Designing a minibinder against a clostridial PRC-barrel protein

The target is a PRC-barrel domain-containing protein from Clostridia, possibly just one domain of it.

Target sequence: MRNMRLLVGMPVICEGRKLGRVVQAQASDDLTHMIGLFIDAGIRGTRFIPSKDVIMLGEVAILVDSAGQRSERKDCGYPRRALDTEGKRLGAICSANVNEISLNIESLELSTGWLEDILSGRRRVKQFSVTQPGGEVVVIEWEGETE

The site combines a largely hydrophobic helical stretch with nearby strands, loops and several arginines. The binder has 94 residues and four helices.

Starting binder: SKAIAKALANKIRAFQQEYFKGMDPKKRQKILEKVLPVFQKGLEKTLAINGGNLTEEEDEEVLQEILDDLAKVRPDLSKEEVVSYFDRLINMPN

Structure prediction before any mutation:
């Protein structure tokens, strides 16, 4: 499992050469999978590498089989507010945990506050489905609290 | 409270020691001396707001101020790297 927010700063390697470093990992709007990586390639600018070109999310480097495409980075790392189907606050979605090879999202990381996050950790939600994907607010149907 | 401040400081000290494992100890200590006041200021602001019972918007404002201040004391880090530093702190085992 790899935390998508912790990919930031990791080197990206293509054909044995470093392309740059991850600046953002992008999740699908329904939070089912990672769709790609924005990387800072220095002089080559910001590049987007779609998930189909990601070989694996390694422990020290990310291996890809293309240099991707020049792209404008989107602000999709913005924390999203999560509500249950009754409108109760679950927290802010700060990250997701993905399988290193399939890039499927297997759990969400929810924050209830910066101080609580540091002292007690974030809430991890493993069994969920997004009922209203989009925007700044996401409605989640989930079957129980995960510690 | 004093207990919360102590717990926060201890968590940050432990994180700095692990995150910079292998760095020159003097350099690591200088970074800690710059970083720790940022979190202490954030805590003071948090506790001043309704006894620490923040709305989501108030929490986001304090967090953004912490991230901005971290960027000032660590100008070698990009915006993304400051966020990653914060996320690594949160993900450190207790």
């Amino acid at each position: 499992m790899r935390n998508m927010r912790l990919l930031v700063g990791m080197p990206v390697i293509c054909e044995g050469r470093k392309l740059g470093r991850v600046v953002q990992a992008q999740a699908s709007d329904d939070l089912t999978h990672m769709i790609g990586l924005f990387i800072d390639a220095g002089i080559r600018g910001t590049r987007f590498i779609p998930s189909k070109d990601v070989i694996m999310l390694g422990e020290v480097a990310i291996l890809v089989d293309s240099a991707g495409q020049r792209s404008e980075r989107k602000d999709c790392g913005y924390p999203r507010r999560a509500l249950d189907t009754e409108g109760k606050r679950l927290g802010a979605i700060c990250s997701a945990n993905v399988n290193e090879i399939s890039l499927n999202i297997e759990s969400l990381e929810l924050s209830t506050g910066w101080l609580e996050d540091i002292l007690s950790g974030r809430r991890r939600v493993k069994q969920f489905s997004v009922t209203q994907p989009g925007g700044e607010v996401v409605v989640i149907e989930w079957e129980g609290e995960t510690e | 409270s004093k207990a919360i401040a102590k717990a926060l400081a201890n968590k940050i000290r432990a994180f700095q020691q692990e995150y910079f494992k292998g760095m020159d100890p003097k350099k690591r200590q200088k970074i800690l001396e710059k970083v720790l006041p940022v979190f202490q200021k954030g805590l003071e602001k948090t506790l001043a707001i309704n006894g620490g019972n923040l709305t989501e918007e108030e929490d986001e404002e304090v967090l953004q101020e912490i991230l901005d201040d971290l960027a000032k004391v660590r100008p070698d880090l990009s915006k993304e790297e400051v966020v990653s530093y914060f996320d690594r702190l949160i993900n450190m085992p207790n």

At the outset, all four helices contribute to a surface around the target's Trp114, Leu115 and Ile118, while acidic binder residues pair with target arginines. Every structure and outcome here is computed, not measured. Substitutions are always in the binder, and each round modifies the current lead and is judged against it.

Round 1. E80D shortens a helix 4 residue that grazes the target's Val8 and Val23, and R88H replaces its neighbour's hydrogen-bonding arginine, which reaches the backbone of target Leu6. With these changes, predicted affinity rises. Asp80 forms a salt bridge with target Arg73, and His88 rests against Leu6. Either could explain the gain, and both enter the current lead.

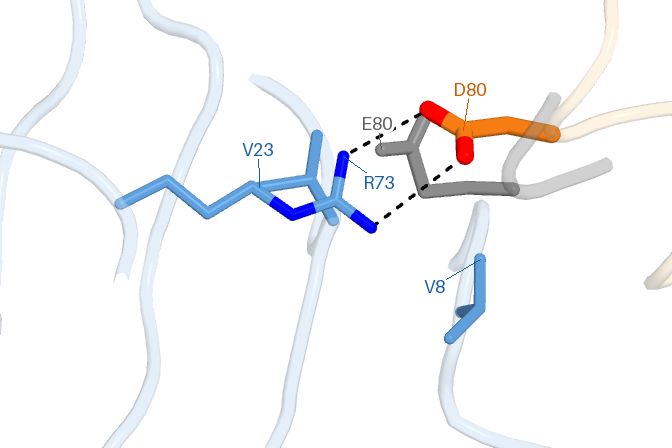
E80D beside target Val8, Val23 and Arg73, with the old side chain gray, the new one orange and target residues blue. Throughout, dashed lines are the polar contacts of just the one model drawn; the discussion ignores those that don't recur across predictions.

Round 2. Consider L8A, F39M and E60I. Leu8 in helix 1 contacts the target's Trp114, Leu115 and Ile118, Phe39 in helix 2 meets Ile118, and Glu60 in helix 3 pairs with Arg81. The set greatly worsens modelled binding. Ile60 finds target Tyr78, but Ala8 and Met39 only skim the site, and binder Phe86 leaves Ile118 for Trp114. Thinner hydrophobic packing is a plausible cause.

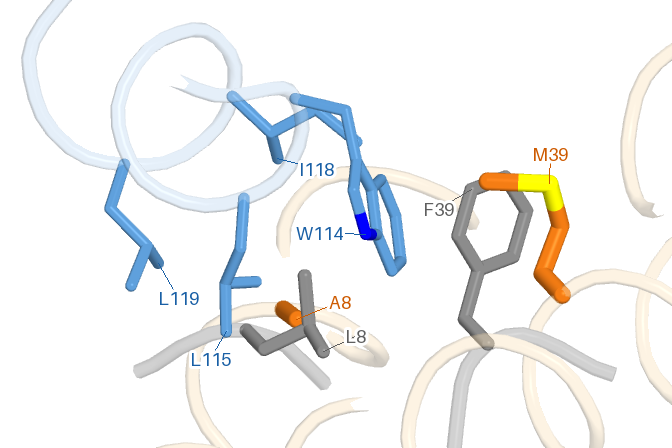
L8A and F39M beside target Trp114, Leu115, Ile118 and Leu119.

Round 3. A7Y, L8F and I90Y introduce aromatic rings. Ala7 grazes the target's Leu119, Leu8 lies against its hydrophobic helix, and Ile90 meets Asp117 and Arg122. The binder is predicted to be far less sticky. Each ring adds contact, yet binder Phe39 and Phe86 both lose Ile118, suggesting that extra bulk displaces existing packing.

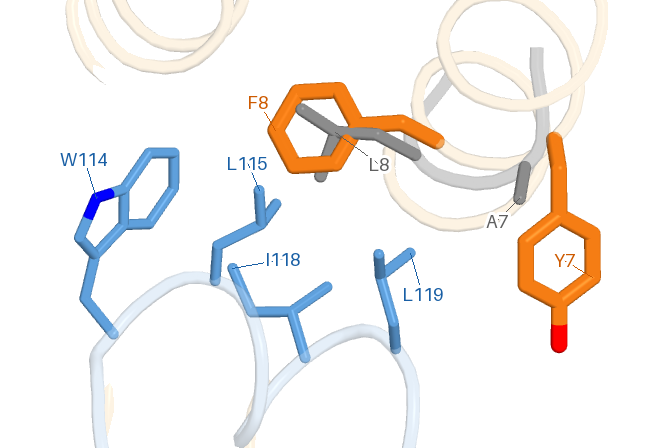
L8F and A7Y beside target Trp114, Leu115, Ile118 and Leu119.

Round 4. E56M and E60S remove two helix 3 charges: Glu56 pairs with target Arg81 and Arg89, and Glu60 with Arg81. Their computed effect is to leave binding about as it is. Met56 lies against Arg81 and Gly91, while Ser60 brushes Tyr78. These salt bridges seem replaceable, perhaps because water competes for exposed charges. The current lead stays.

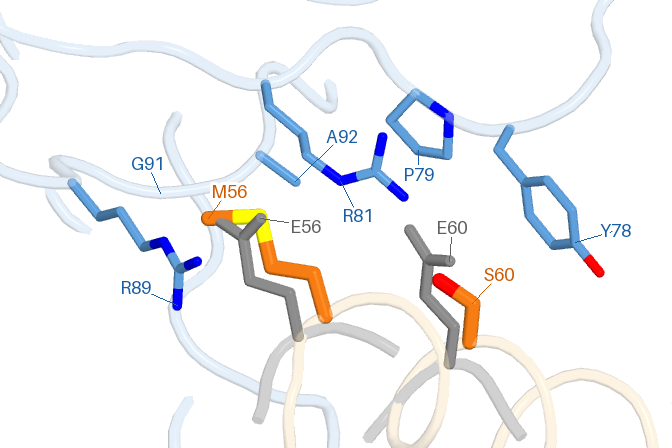
E56M and E60S near target Tyr78, Arg81, Arg89 and Gly91.

Round 5. E57I, D87E and L89I alter a residue without steady target contact, a salt-bridge partner of target Arg5, and a contact with target Ile118, respectively. Per the model, they probably lower affinity sharply. No reliable bound arrangement emerges, so contacts cannot explain the loss.

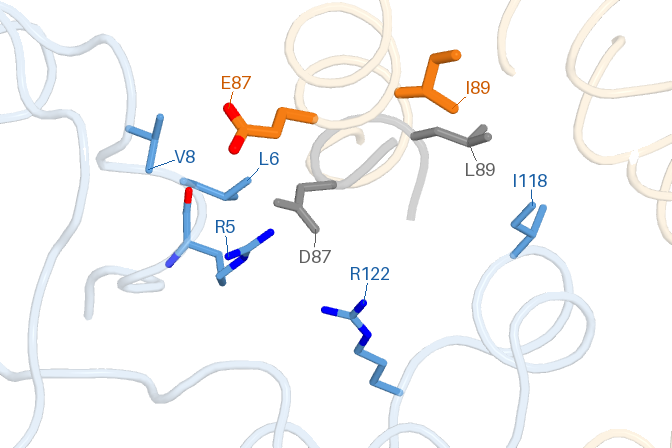
D87E and L89I laid onto the earlier pose, near target Arg5, Ile118 and Arg122.

Round 6. The binder is modified through D59I and E60W. Asp59 touches target Gly113 and hydrogen-bonds to the Trp114 backbone, while Glu60 pairs with Arg81. Predicted affinity falls steeply, and the binder cannot be placed with confidence. Isoleucine's side chain cannot accept a hydrogen bond, which makes D59I a suspect, though it is not isolated.

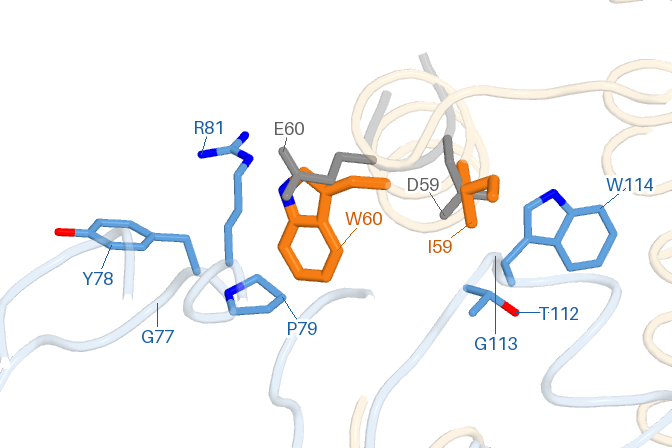
D59I and E60W laid onto the earlier pose, near target Tyr78, Arg81, Gly113 and Trp114.

Round 7. Take F39W, D59V and L89Y. Phe39 and Leu89 both touch target Ile118, and Asp59 holds the Trp114 backbone. Modelled binding is much worse, again without a dependable pose. Valine also lacks the hydrogen-bond acceptor, and the larger rings may crowd Ile118.

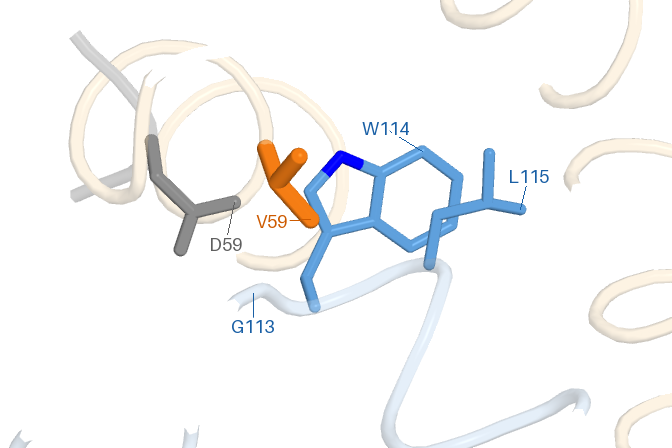
D59V laid onto the earlier pose, beside target Gly113, Trp114 and Leu115.

Round 8. K11E, L43F and V62S change residues resting on the target's Ile118, Leu115 and Trp114, respectively. They render the binder far less sticky in the prediction, and its placement is uncertain. A charge reversal and a polar serine could both disturb this hydrophobic patch, but the cause is unresolved.

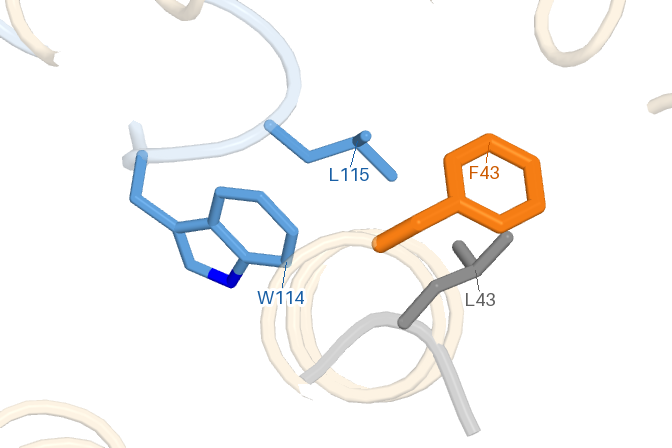
L43F laid onto the earlier pose, beside target Trp114 and Leu115.

Round 9. A7V and S84Y enlarge residues that brush target Leu119 and Val8, while K11E replaces the lysine on Ile118. Their predicted effect is to weaken binding. Tyr84 gains packing with Val8, but Val7 still only skims Leu119, and Glu11 makes faint contact with Ile118 and Leu119. Lysine's longer hydrocarbon stem may cover Ile118 better.

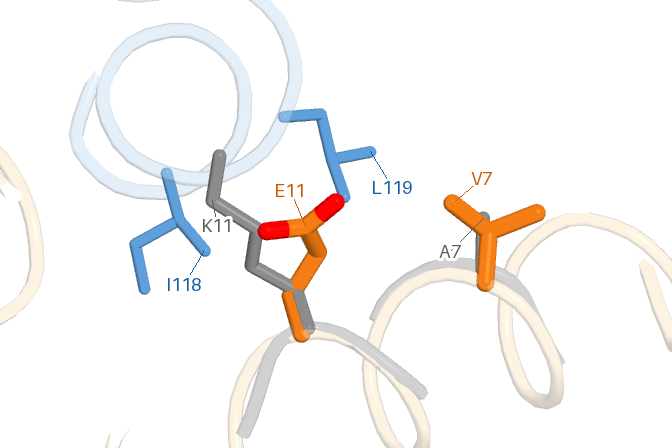
K11E and A7V beside target Ile118 and Leu119.

Round 10. V62L lengthens a contact with target Trp114, and N91E replaces a residue that touches Leu6 and hydrogen-bonds to Asn3. Per the model, affinity is probably little altered. Leu62 only grazes Trp114, and Glu91 keeps Leu6 but approaches the like-charged target Glu109. Both positions seem to have some latitude, and neither substitution is kept.

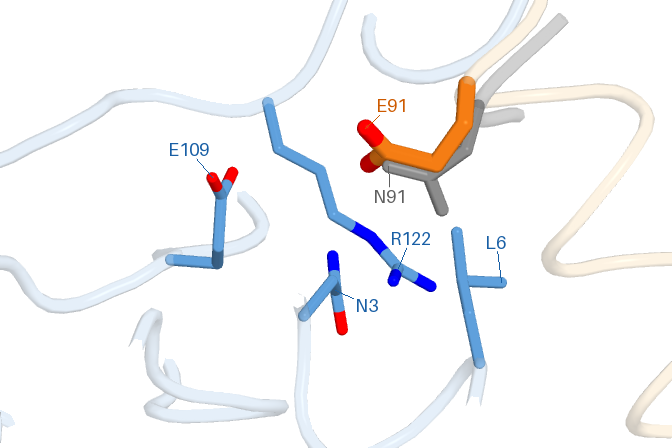
N91E near target Asn3, Leu6, Glu109 and Arg122.

Round 11. L43W, E60W and D87E modify residues that contact the target's Leu115, Arg81 and Arg5, respectively. Predicted affinity rises. Trp43 stays on Leu115, Trp60 lies against Tyr78 and Pro79, and Glu87 still touches Arg5 while pairing with Arg122. A broad ring suits tyrosine and proline surfaces, so Trp60 may be responsible. All three join the current lead, which suggests that the companions of D87E and E60W drove the losses in rounds 5 and 6.

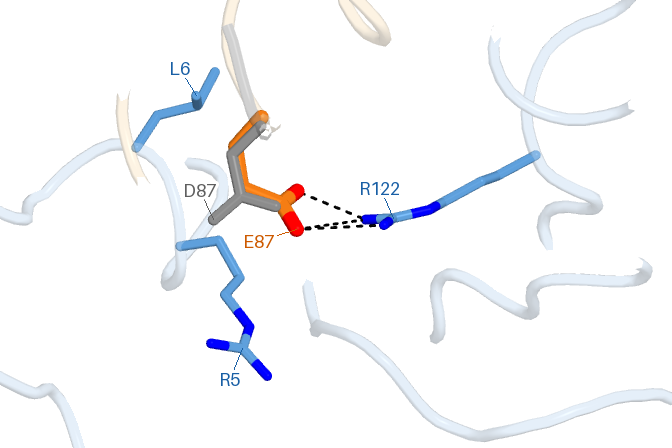
D87E near target Arg5, Leu6 and Arg122.

Round 12. Now consider L63K and I66P, at helix 3 contacts with target Trp114, and L89M, at a contact with Ile118. Computed binding worsens greatly. The new residues keep those partners, but binder Leu8 and Val62 lose Trp114, and Lys63 sits near target Arg122. Charge repulsion and a proline-distorted helix are both plausible causes.

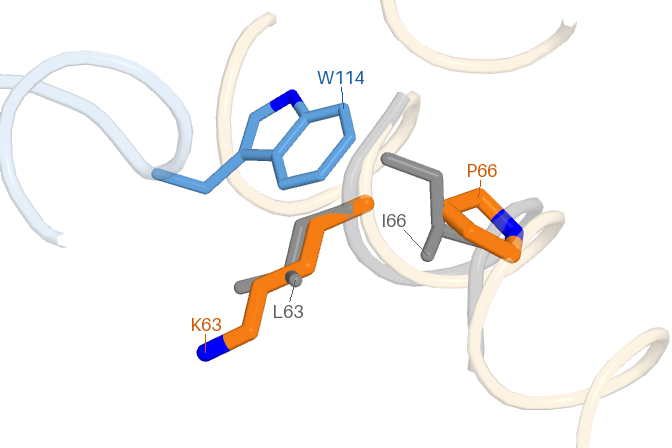
L63K and I66P beside target Trp114.

Round 13. W43L and E87D restore starting residues, and N91A trims a side chain. Trp43 touches target Leu115, Glu87 meets Arg5 and Arg122, and Asn91 touches Leu6. The binder is predicted to be about as sticky as before. Leu43 keeps Leu115, Asp87 pairs with both arginines, and Ala91 grazes Leu6. The smaller residues seem sufficient, but the current lead stands.

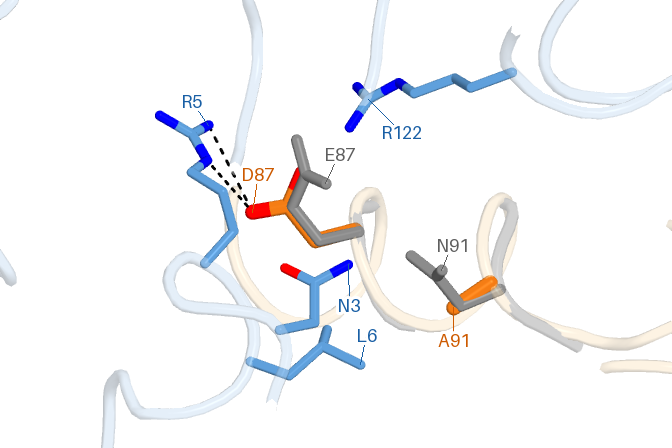
E87D and N91A near target Asn3, Arg5, Leu6 and Arg122.

Round 14. W43L and E87D now come without N91A, at the same contacts with target Leu115, Arg5 and Arg122. They leave modelled binding essentially as it is and are not adopted. Leu43 holds Leu115, and Asp87 pairs with Arg5. Only Trp60 remains from round 11, which points to it as the source of that gain.

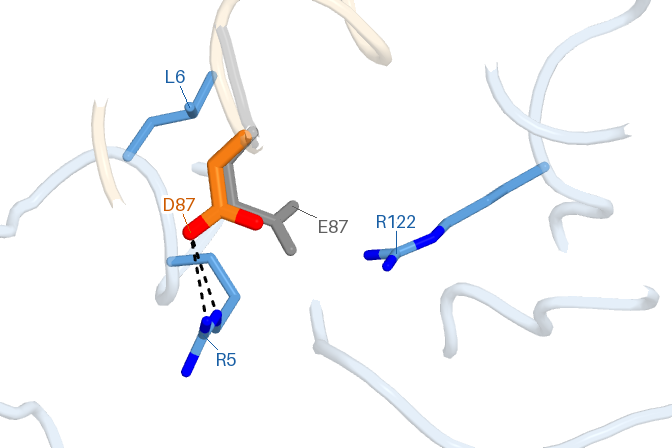
E87D beside target Arg5, Leu6 and Arg122.

Round 15. E56M, F86M and E87D replace the partner of target Arg81 and Arg89, a ring on Ile118, and the acid beside Arg5 and Arg122. Per the model, affinity probably changes little. Met56 covers Arg81, Gly91 and Ala92, Met86 only brushes Ile118, and Asp87 pairs with Arg5 and Arg122. Gained and lost packing may cancel, and the current lead remains.

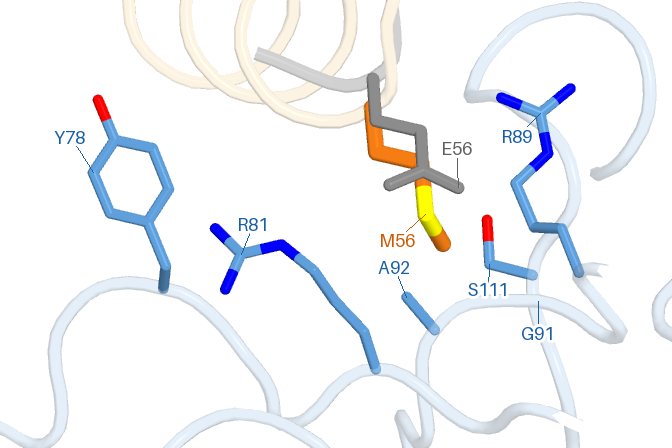
E56M near target Tyr78, Arg81, Arg89, Gly91 and Ala92.

Round 16. W43L, E56M and N91A modify the contacts with target Leu115, the Arg81 and Arg89 pair, and Leu6. Predicted affinity rises, and all three are kept. Leu43 and Ala91 retain their partners, while Met56 spreads across Tyr78, Arg81, Gly91 and Ala92. Binder Glu57 now touches Tyr78 and pairs with Arg81, and binder Ile4 reaches Leu115. Each substitution has appeared in a neutral round, so the benefit may depend on the combination.

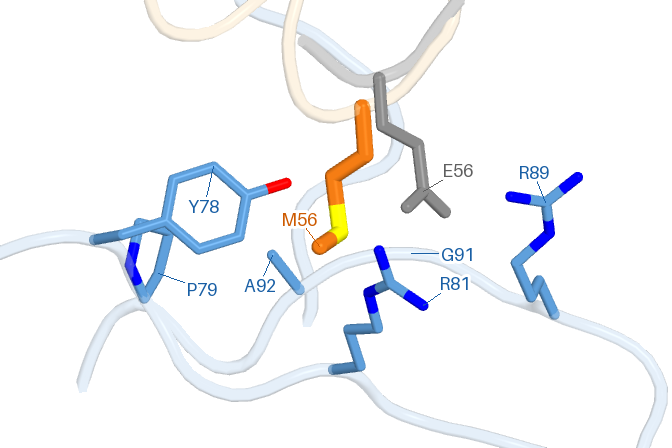
E56M beside target Tyr78, Pro79, Arg81, Arg89, Gly91 and Ala92.

The round 16 design is the best overall. It carries E56M, E60W, E80D, D87E, R88H and N91A, has a confidently modelled interface, and is predicted to bind far better than the start.

Final binder: SKAIAKALANKIRAFQQEYFKGMDPKKRQKILEKVLPVFQKGLEKTLAINGGNLTMEEDWEVLQEILDDLAKVRPDLSKDEVVSYFEHLIAMPN

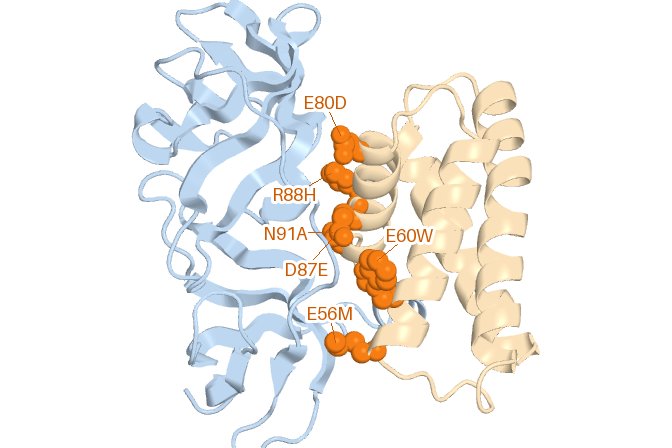
The final complex, with the target pale blue, the binder pale orange and side chains that differ from the start as orange spheres.

The predictions favor a close-fitting hydrophobic surface around the target's Trp114, Leu115 and Ile118, supplied by binder Leu8, Phe39, Leu43, Val62, Leu63, Ile66, Phe86, Leu89 and Ile90. They also favor keeping binder Lys11 and Asp59, which hydrogen-bond to the target backbone in the final model.

Around that centre, they favor tryptophan at binder position 60 against target Tyr78 and Pro79, and, in the final combination, methionine at 56 with Glu57 pairing with target Arg81. On helix 4, Asp80 suits target Arg73, His88 suits target Leu6, and either acid at 87 serves the target's Arg5 and Arg122.

They disfavor shrinking or enlarging Leu8, removing the acid at 59, reversing the charge at 11, and placing lysine or proline against target Trp114. Since these changes all came in groups, each warning is an inference.